# Shaping an Antibody Interface on a LAMTOR2 Homolog

The target is an arthropod homolog of the Ragulator complex protein LAMTOR2, possibly one domain of it. In well-studied animals, Ragulator helps anchor nutrient signaling at the lysosome. The binder is an antibody Fv, a paired heavy-chain and light-chain variable domain, with residues numbered sequentially along each chain.

Target sequence: MLKPRALVDILNQANTGGVRSSLLLNQDGVLLAFSGAVNREFKDARVKSAIASTVWNAYERTGRAAFNESGLNTLLIENDEGVCVVTKVSSLLLCLFADEGVGFGILKAKAEIIAKYLEEPLQKVSAC

Starting design: VH: DVQLVESGGGLVQPGGSLRLSCTVSGITFDNYYMTWVRQAPGKGLEYIGYIRDDGTKLYADSVKGRFTISKDTSKNTVYLQMNSLRAEDTAVYYCARDGNGGDGLALWGQGTLVTVSS VL: DIQMTQSPSTLSASVGDRVTITCQSSQNVDGTIVVSWYQQKPGKAPKLLIYWNSFLASGVPSRFSGSGSGTEFTLTISSLQPDDFATYYCAGFRFSYPVTFGQGTKLEIK

Predicted starting complex, target first:
């Protein structure tokens, strides 16, 4: 069983320096945990999680075909609205969404550290 | 512009109590840890503790049980209640804004001096 | 608690020198310790230089750099300027642990 408060507290660690929201989702795009500003960002978070999982799965299939079994580690996306990182944690996806101008380096570093914080809580879920 | 202003420092006897205030101006209190750090004269920096926007607190072992951090969101103010003061608590006390760990203490007040002496 | 041990405690150097200050944590918590670096001049509050191990704070000159992970972290100044003579502190952070400062390194003019 997930501990939503503990997961949200960990996700909140990333929400500084232009990072606006942090999401934890399964590979089907189901949002499991969210940290960010209130109601409007939550509605956007469900759409964002569905899109992120779709792009991740499509790219992972392509990477495996192109690189003979190499899996996708991290996906970085920049568009007119800002920047996003998607990285794998256990069997789940961690997503950070940030404002335009936030560097990929710091965004990736935050994602990697948050993923490590998540490993222990998520291992408890896997054992069930 | 965002500013942090400490107040409430002064001279106090051993065993006494003192409450420091840190008033934040220029922004609201959301999504930031507020942190207390002290520095004894001629010595290094010592972390005291923080309070989050949801009220969660963490203290250094050296002050646990004697010091309490609280906040009043309506006044944009964080407090440090210091009880059972000792001579080794003599220091400049800073408040600082912590960016959820890792991001560091980017904004500091000018500090307020607390002297614990007979 | 995590303890951060800084070395050296005092460093004498000349303008133009490259200097390195090291900070070591007492524990490796799965590589999740994150370090920030501060500069402090007498009578002033500390100033943030480096956060998240290696990223420059706003307005900090590029001659400052940070590196490291796990238990060993460094601050490097590639070419000392007169304004860089100060005391430097590292601070270690990890979720659920109190922040811990190193004891400081005083950088003096030779």
């Amino acid at each position: 069983m997930l501990k939503p408060r503990a997961l949200v507290d960990i996700l909140n660690q990333a929400n500084t320096g232009g990072v606006r929201s942090s999401l934890l989702l399964n590979q089907d795009g189901v949002l499991l945990a969210f940290s960010g500003a209130v109601n409007r960002e939550f509605k956007d978070a469900r759409v964002k999680s569905a899109i992120a999982s779709t792009v991740w799965n499509a790219y992972e299939r392509t990477g495996r075909a192109a690189f003979n079994e190499s899996g996708l580690n991290t996906l970085l996306i920049e568009n007119d609205e800002g920047v996003c990182v998607v990285t794998k944690v256990s069997s789940l996806l961690l997503c950070l969404f940030a404002d335009e101008g936030v560097g990929f380096g710091i965004l990736k570093a935050k994602a990697e550290i948050i993923a490590k914080y998540l490993e222990e809580p998520l291992q408890k879920v896997s054992a069930c | 512009d965002v500013q942090l202003v400490e107040s409430g420092g002064g001279l106090v006897q051993p065993g006494g109590s003192l409450r420091l205030s840190c008033t934040v101006s220029g922004i609201t209190f959301d999504n930031y840890y507020m942190t207390w750090v002290r520095q004894a004269p001629g010595k290094g920096l010592e972390y005291i503790g923080y309070i989050r926007d949801d009220g969660t607190k963490l203290y250094a072992d050296s002050v646990k049980g004697r010091f309490t951090i609280s906040k009043d969101t309506s006044k944009n103010t964080v407090y440090l209640q210091m009880n059972s003061l000792r001579a080794e608590d003599t220091a400049v006390y800073y408040c600082a804004r912590d960016g959820n760990g890792g991001d560091g203490l980017a904004l500091w007040g000018q500090g307020t001096l607390v002297t614990v002496s007979s | 608690d995590i303890q951060m041990t800084q070395s050296p405690s005092t460093l004498s150097a000349s303008v133009g020198d490259r200097v390195t200050i090291t900070c070591q944590s007492s524990q490796n918590v799965d590589g999740t310790i994150v370090v920030s670096w501060y500069q402090q001049k007498p009578g002033k509050a500390p100033k943030l230089l480096i956060y998240w191990n290696s990223f420059l704070a706003s307005g900090v000159p590029s001659r400052f750099s940070g590196s490291g992970s796990g238990t060993e972290f460094t601050l490097t100044i590639s070419s000392l300027q007169p304004d860089d003579f100060a005391t430097y502190y590292c601070a270690g952070f990890r979720f659920s642990y109190p922040v811990t400062f190193g004891q400081g390194t005083k950088l003096e003019i030779k």

The starting design sat across two target helices and the loops beside them. On the heavy-chain, R52 formed a salt bridge with target D9, Y33 hydrogen-bonded to target Q13, and D103 paired with target K110 while hydrogen-bonding to target T16. G99 reached T16 through its backbone, and N100 rested against Q13 and T16. The light-chain supplied a greasier surface: V34, Y51, W52 and F55 covered target G105, I106, A109, K110 and I113, while T32, R94 and F95 lay near target Y117. F95 also touched target D9, I10 and Q13.

All the structures here, and every statement about binding, came from computation; nothing was measured in a laboratory. Each design below was built from the running best at that point and compared with it.

## 1. Light-chain T32->N + F93->H

For binding to the target, light-chain T32->N + F93->H was predicted to be detrimental, and the starting design remained the running best. Both residues belong to light-chain binding loops. T32 had packed against target K116 and Y117, while F93 only grazed Q13 and Y117. The model found no dependable placement for N32 or H93. One plausible reason is that both mutations put more polar side chains beside the aromatic Y117, but the pair was not separated.

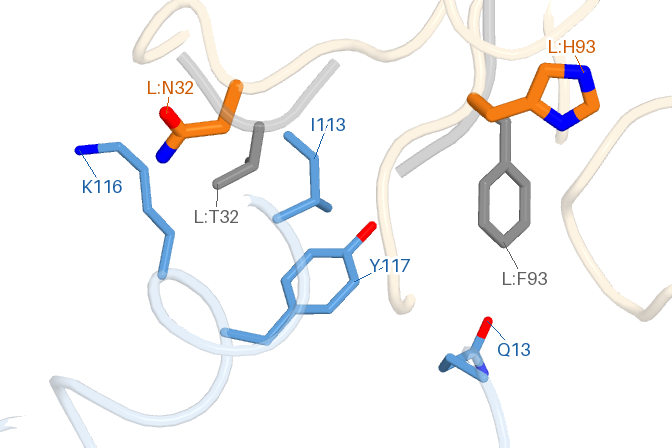
The light-chain T32->N and F93->H mutations near target Q13, I113, K116 and Y117, with the old side chains gray, the new ones orange and the target's residues blue; the variant is laid onto the earlier design's pose. In every panel, a dashed line is a polar contact in that particular model; the text counts only contacts that most of the models share.

## 2. Heavy-chain D54->Q + light-chain F95->M

With heavy-chain D54->Q + light-chain F95->M, predicted affinity for the target was maintained, and the running best did not change. Heavy-chain position 54 had no steady target contact before or after. Light-chain M95 kept its packing on target I10, Q13 and Y117 and its backbone hydrogen bond to Y117, giving up only the contact with D9. Methionine is also large and hydrophobic, which probably explains why so much of the contact survived.

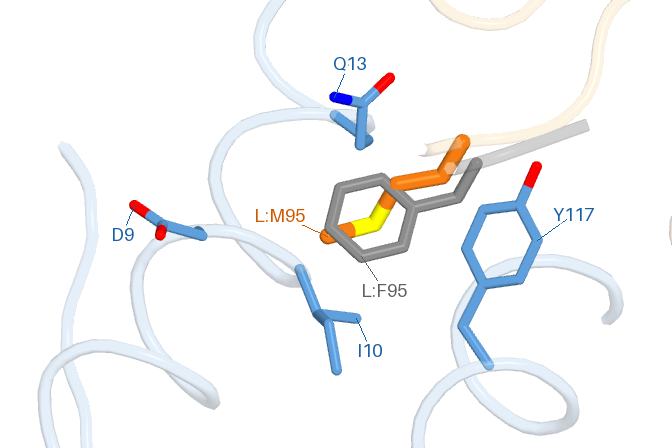
The light-chain F95->M mutation beside target D9, I10, Q13 and Y117.

## 3. Heavy-chain N100->Y + light-chain T32->V

As a result of heavy-chain N100->Y + light-chain T32->V, affinity toward the target was predicted to be lost, so neither mutation was carried forward. The new side chains did make contacts. Y100 packed on target T16 and G17 and shared a backbone-to-backbone hydrogen bond with G17; V32 packed on I10, Q13 and Y117, with a backbone hydrogen bond to Q13. But the pose shifted. Light-chain V34 left I113, R94 left Y117, and F95 exchanged I10 for N12. The likely reading is that these losses outweighed the local gains.

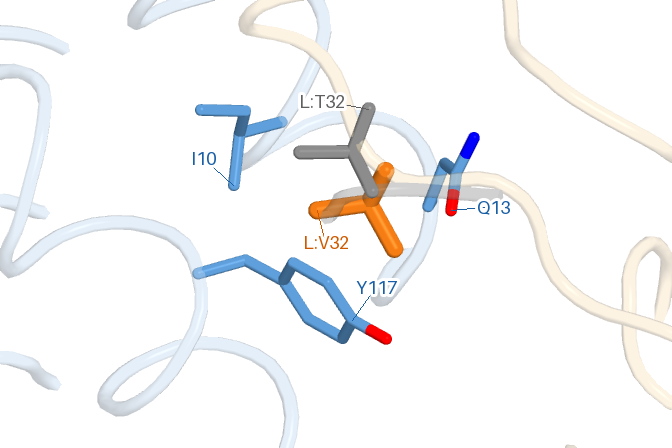
The light-chain T32->V mutation near target I10, Q13 and Y117, with the old binder laid onto the new pose.

## 4. Heavy-chain D103->R + light-chain Y51->R + F55->L

Against the running best, the heavy-chain D103->R + light-chain Y51->R + F55->L variant was predicted to lose heavily on affinity, and it was set aside. D103 had been the acidic partner of target K110. Y51, a framework residue, had packed on I106, and F55 had covered G105, I106 and A109. None of the three replacements settled into a trustworthy position. An arginine at heavy-chain 103 would set positive charge against positive K110, a probable contributor, though the three mutations cannot be ranked.

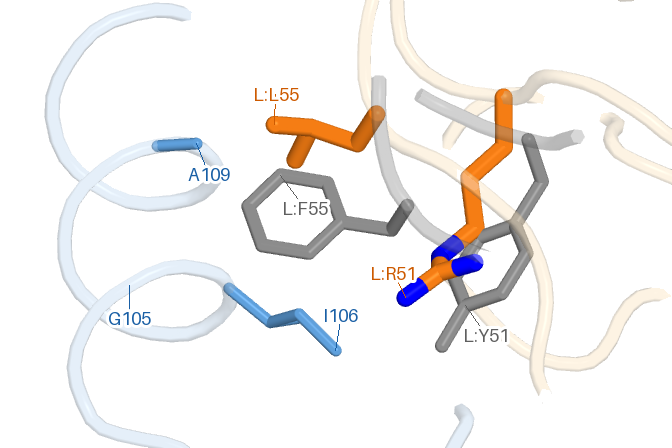
The light-chain F55->L and Y51->R mutations near target G105, I106 and A109.

## 5. Heavy-chain D54->T + G99->R + light-chain D30->F + V34->F

For binding to the target, heavy-chain D54->T + G99->R + light-chain D30->F + V34->F was predicted to be severely detrimental, leaving the running best in place. G99 had offered its backbone to target T16, V34 had packed on I113, D30 had only brushed K116, and D54 had touched nothing steadily. The modelled interface became unreliable at all four positions. Three of the mutations introduced much bulkier side chains, so crowding is a reasonable suspicion, but no single one can be blamed.

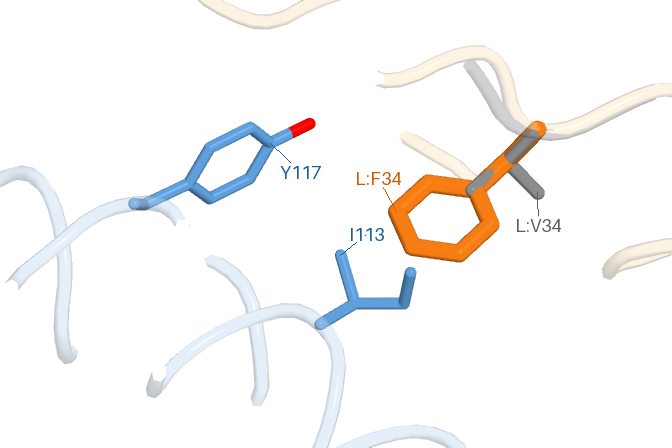
The light-chain V34->F mutation near target I113 and Y117, with the variant laid onto the earlier design's pose.

## 6. Heavy-chain G55->T + light-chain D30->Y + S54->K + S96->P

With heavy-chain G55->T + light-chain D30->Y + S54->K + S96->P, predicted affinity for the target was maintained, and none of the four was kept. Light-chain Y30 packed on target E120 and P121, and P96 on D9, while heavy-chain T55 and light-chain K54 made no steady contact. As the pose moved, heavy-chain Y32 reached G17 and G18, and the side chain of D98 hydrogen-bonded to the backbone of G17. In exchange, light-chain T32 lost K116, V34 lost I113 and R94 lost Y117. Gains and losses appear to have roughly cancelled.

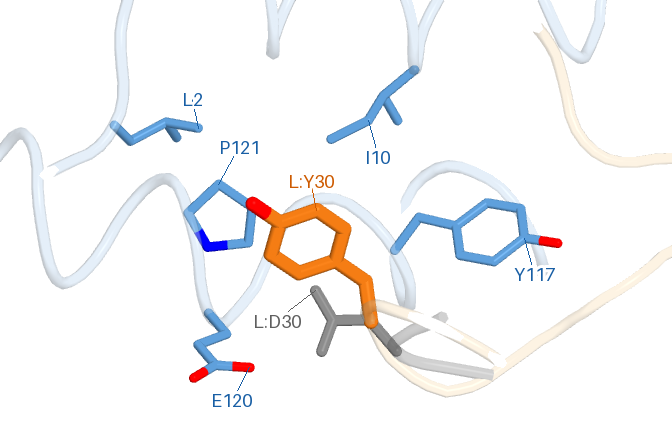
The light-chain D30->Y mutation near target L2, I10, Y117, E120 and P121, with the old binder laid onto the new pose.

## 7. Heavy-chain G99->L + D103->E

As a result of heavy-chain G99->L + D103->E, affinity toward the target was predicted to be lost, and the running best stood. Both residues lie in the third heavy-chain loop, where G99 had met target T16 through its backbone and D103 had engaged T16 and K110. Neither replacement could be placed with confidence. Glutamate keeps the negative charge, so charge alone does not account for the result; the added size at both positions may have disturbed a close fit.

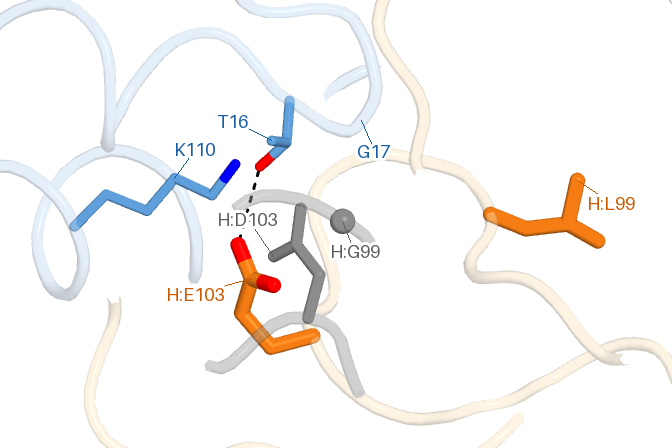
The heavy-chain D103->E and G99->L mutations near target T16, G17 and K110.

## 8. Light-chain W52->F + F55->L + F93->S + R94->G

Against the running best, the light-chain W52->F + F55->L + F93->S + R94->G variant was predicted to lose heavily on affinity, and it was not adopted. W52 had packed on target I106, K110 and I113, F55 on G105, I106 and A109, and R94 on Y117, while F93 made only slight contact. No replacement had a reliable modelled position. Every mutation made its side chain smaller, which probably thinned the hydrophobic cover over the helix, although the four effects remain tangled.

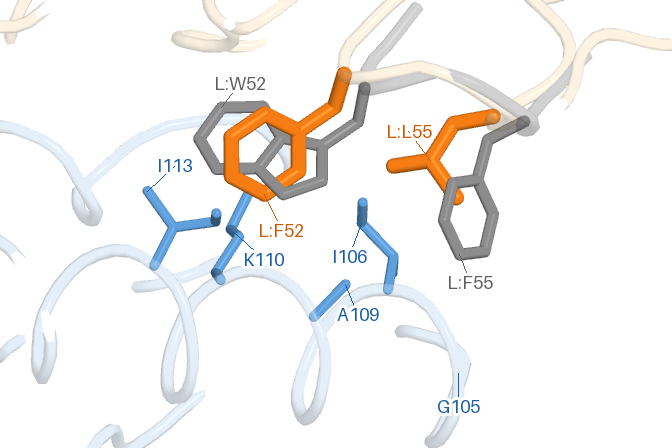
The light-chain W52->F and F55->L mutations near target G105, I106, A109, K110 and I113, with the variant laid onto the earlier design's pose.

## 9. Heavy-chain G101->T + light-chain G31->R + Y51->T

For binding to the target, heavy-chain G101->T + light-chain G31->R + Y51->T was predicted to be beneficial. All three mutations were carried forward in a new running best. The contacts hardly show why. Heavy-chain T101 touched target Q13 and T16 only lightly, light-chain R31 stayed at the fringe of I113 as G31 had, and T51 made less contact with I106 than the tyrosine it replaced. The source of the gain is unresolved.

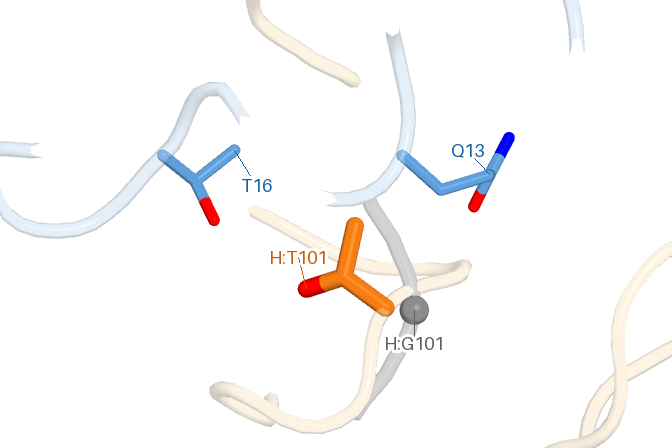
The heavy-chain G101->T mutation near target Q13 and T16.

## 10. Heavy-chain R52->K + light-chain D30->Y + R31->G

With heavy-chain R52->K + light-chain D30->Y + R31->G, predicted affinity for the target was maintained, and the running best was unchanged. In that running best, heavy-chain R52 hydrogen-bonded to target N12; K52 had no steady partner. Light-chain Y30 also lacked one, and G31 merely skimmed Y117. The pose shifted: heavy-chain Y33 lost its bond to Q13, and light-chain T32 and V34 moved off K116 and I113. Meanwhile light-chain I33 gained a backbone hydrogen bond to Y117, and W52 reached Q13 and I114. This again looks like an even trade.

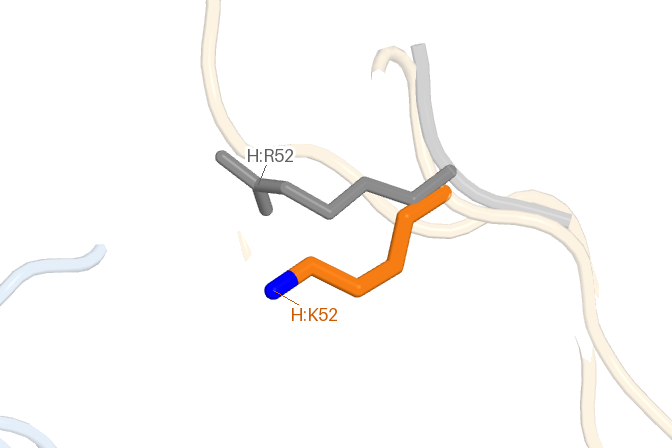
The heavy-chain R52->K mutation, with the old binder laid onto the new pose and no target residue close enough to be drawn.

## 11. Heavy-chain N100->Y + light-chain F55->Y

As a result of heavy-chain N100->Y + light-chain F55->Y, affinity toward the target was predicted to be gained, and both mutations entered the new running best. N100 had by then only skirted target Q13; the side chain of Y100 hydrogen-bonded to the backbone of E100. Light-chain Y55 kept the packing on G105, I106 and A109, as might be expected of one aromatic ring replacing another. The pose moved too. Light-chain T32 gained I10 and a backbone hydrogen bond to Q13, and I33 gained one to Y117, while heavy-chain Y33 and R52 lost their hydrogen bonds and T32 left K116.

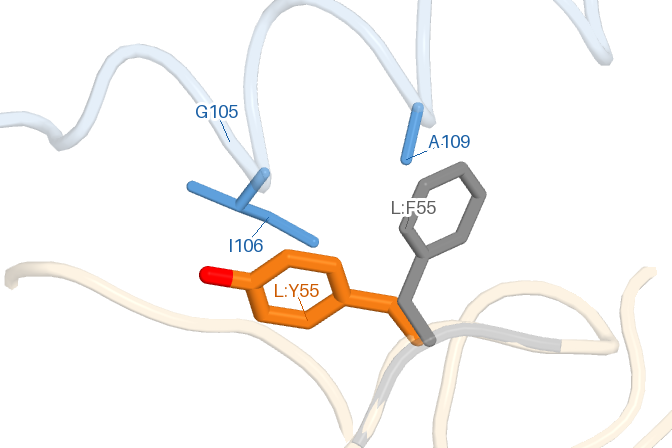
The light-chain F55->Y mutation near target G105, I106 and A109, with the old binder laid onto the new pose.

## 12. Heavy-chain Y100->L + T101->G + G102->E + light-chain Y55->F

Against the running best, the heavy-chain Y100->L + T101->G + G102->E + light-chain Y55->F variant was predicted to win on affinity, and it became the new running best. Two of its mutations, T101->G and Y55->F, restored starting residues. Heavy-chain L100 packed on target G101 and V102, G101 formed a backbone-to-backbone hydrogen bond with G17, and E102 lay only at the edge of G17. D98 also packed on G17 and hydrogen-bonded to its backbone. Light-chain F55 kept G105 and I106 but not A109. Leucine's hydrophobic match to V102 may have helped, though the mutations were not tested apart.

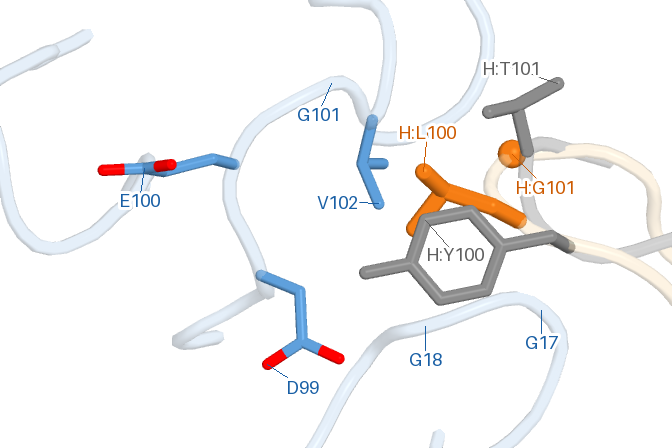
The heavy-chain Y100->L and T101->G mutations near target G17, G18, D99, E100, G101 and V102.

## 13. Heavy-chain N31->D + D103->E + light-chain V34->L + F95->Y

For binding to the target, heavy-chain N31->D + D103->E + light-chain V34->L + F95->Y was predicted to be detrimental, and the running best held. Locally, little looked amiss. Heavy-chain D31 formed a salt bridge with target R20, E103 retained its links to T16 and K110, and light-chain L34 and Y95 both packed well. Elsewhere, however, heavy-chain D98 no longer packed on G17, and L100 lost both G101 and V102. Those losses may explain the decline, but they cannot be traced to one mutation.

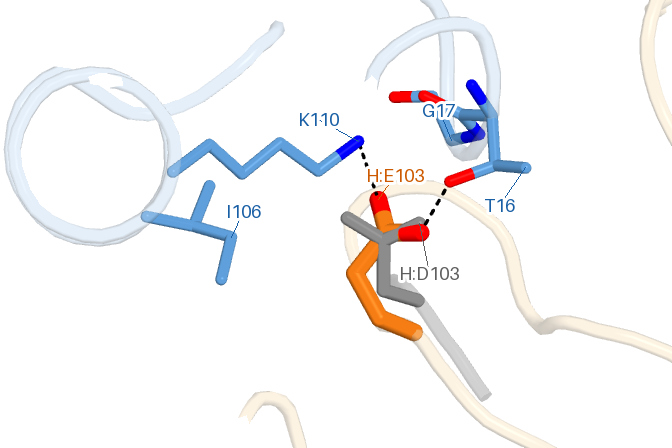
The heavy-chain D103->E mutation near target T16, G17, I106 and K110.

## 14. Light-chain I33->Y + F95->I

With light-chain I33->Y + F95->I, predicted affinity for the target worsened, and neither mutation was kept. Y33 preserved the backbone hydrogen bond to target Y117. I95 kept its backbone bond to Q13 and its packing on N12, but no longer packed on D9 or Q13. Heavy-chain F29 gained G17 and G18, and light-chain F93 gained a backbone bond to Q13, while heavy-chain N31 left R20 and light-chain T32 lost its backbone bond to Q13. The smaller, non-aromatic side chain at position 95 probably covered less of the target.

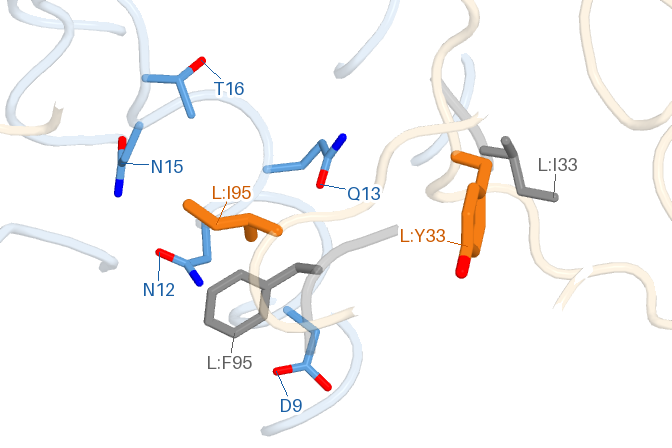
The light-chain F95->I and I33->Y mutations near target D9, N12, Q13, N15 and T16.

## The final design

The overall best was the twelfth design, predicted to bind far better than the start. It differed from the starting design at four positions: heavy-chain N100->L and G102->E, and light-chain G31->R and Y51->T.

Final design: VH: DVQLVESGGGLVQPGGSLRLSCTVSGITFDNYYMTWVRQAPGKGLEYIGYIRDDGTKLYADSVKGRFTISKDTSKNTVYLQMNSLRAEDTAVYYCARDGLGEDGLALWGQGTLVTVSS VL: DIQMTQSPSTLSASVGDRVTITCQSSQNVDRTIVVSWYQQKPGKAPKLLITWNSFLASGVPSRFSGSGSGTEFTLTISSLQPDDFATYYCAGFRFSYPVTFGQGTKLEIK

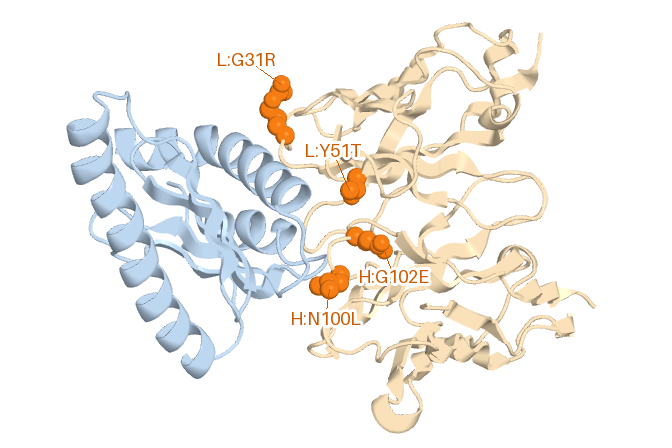
The whole final complex, with the target pale blue, the binder pale orange and the side chains that differ from the start shown as orange spheres.

## What this target wants from a binder

The predictions favor a negative charge facing target K110, supplied by heavy-chain D103. Arginine there appeared in a far weaker design, and glutamate in two weaker ones, always alongside other mutations; aspartate is therefore the safer choice, not a proven requirement. Acidic D53 similarly met target R20 in the final design.

Around target G17, the predictions favor a compact heavy-chain loop, with D98 and G101 making close polar contacts. Glycine at 99 is best left alone, since arginine and leucine there both came with losses. At 100, leucine suits the loop at target G101 and V102; tyrosine's record was mixed.

Over the helix containing target I106 and I113, the light-chain should present broad hydrophobic side chains. Position 55 accepted phenylalanine or tyrosine, while leucine appeared only in two far weaker groups. W52 is worth keeping, though its single replacement was never isolated. At 95, phenylalanine is favored: methionine held level early on, whereas tyrosine and isoleucine occurred in weaker designs. T32 and V34 also fared best unchanged, again without isolated tests.

Light-chain position 30 and heavy-chain position 52 look more forgiving. Above all, the predictions advise against placing positive charge near K110 or trimming several large light-chain contacts at once, and they show that a new local contact does not guarantee a better predicted interface.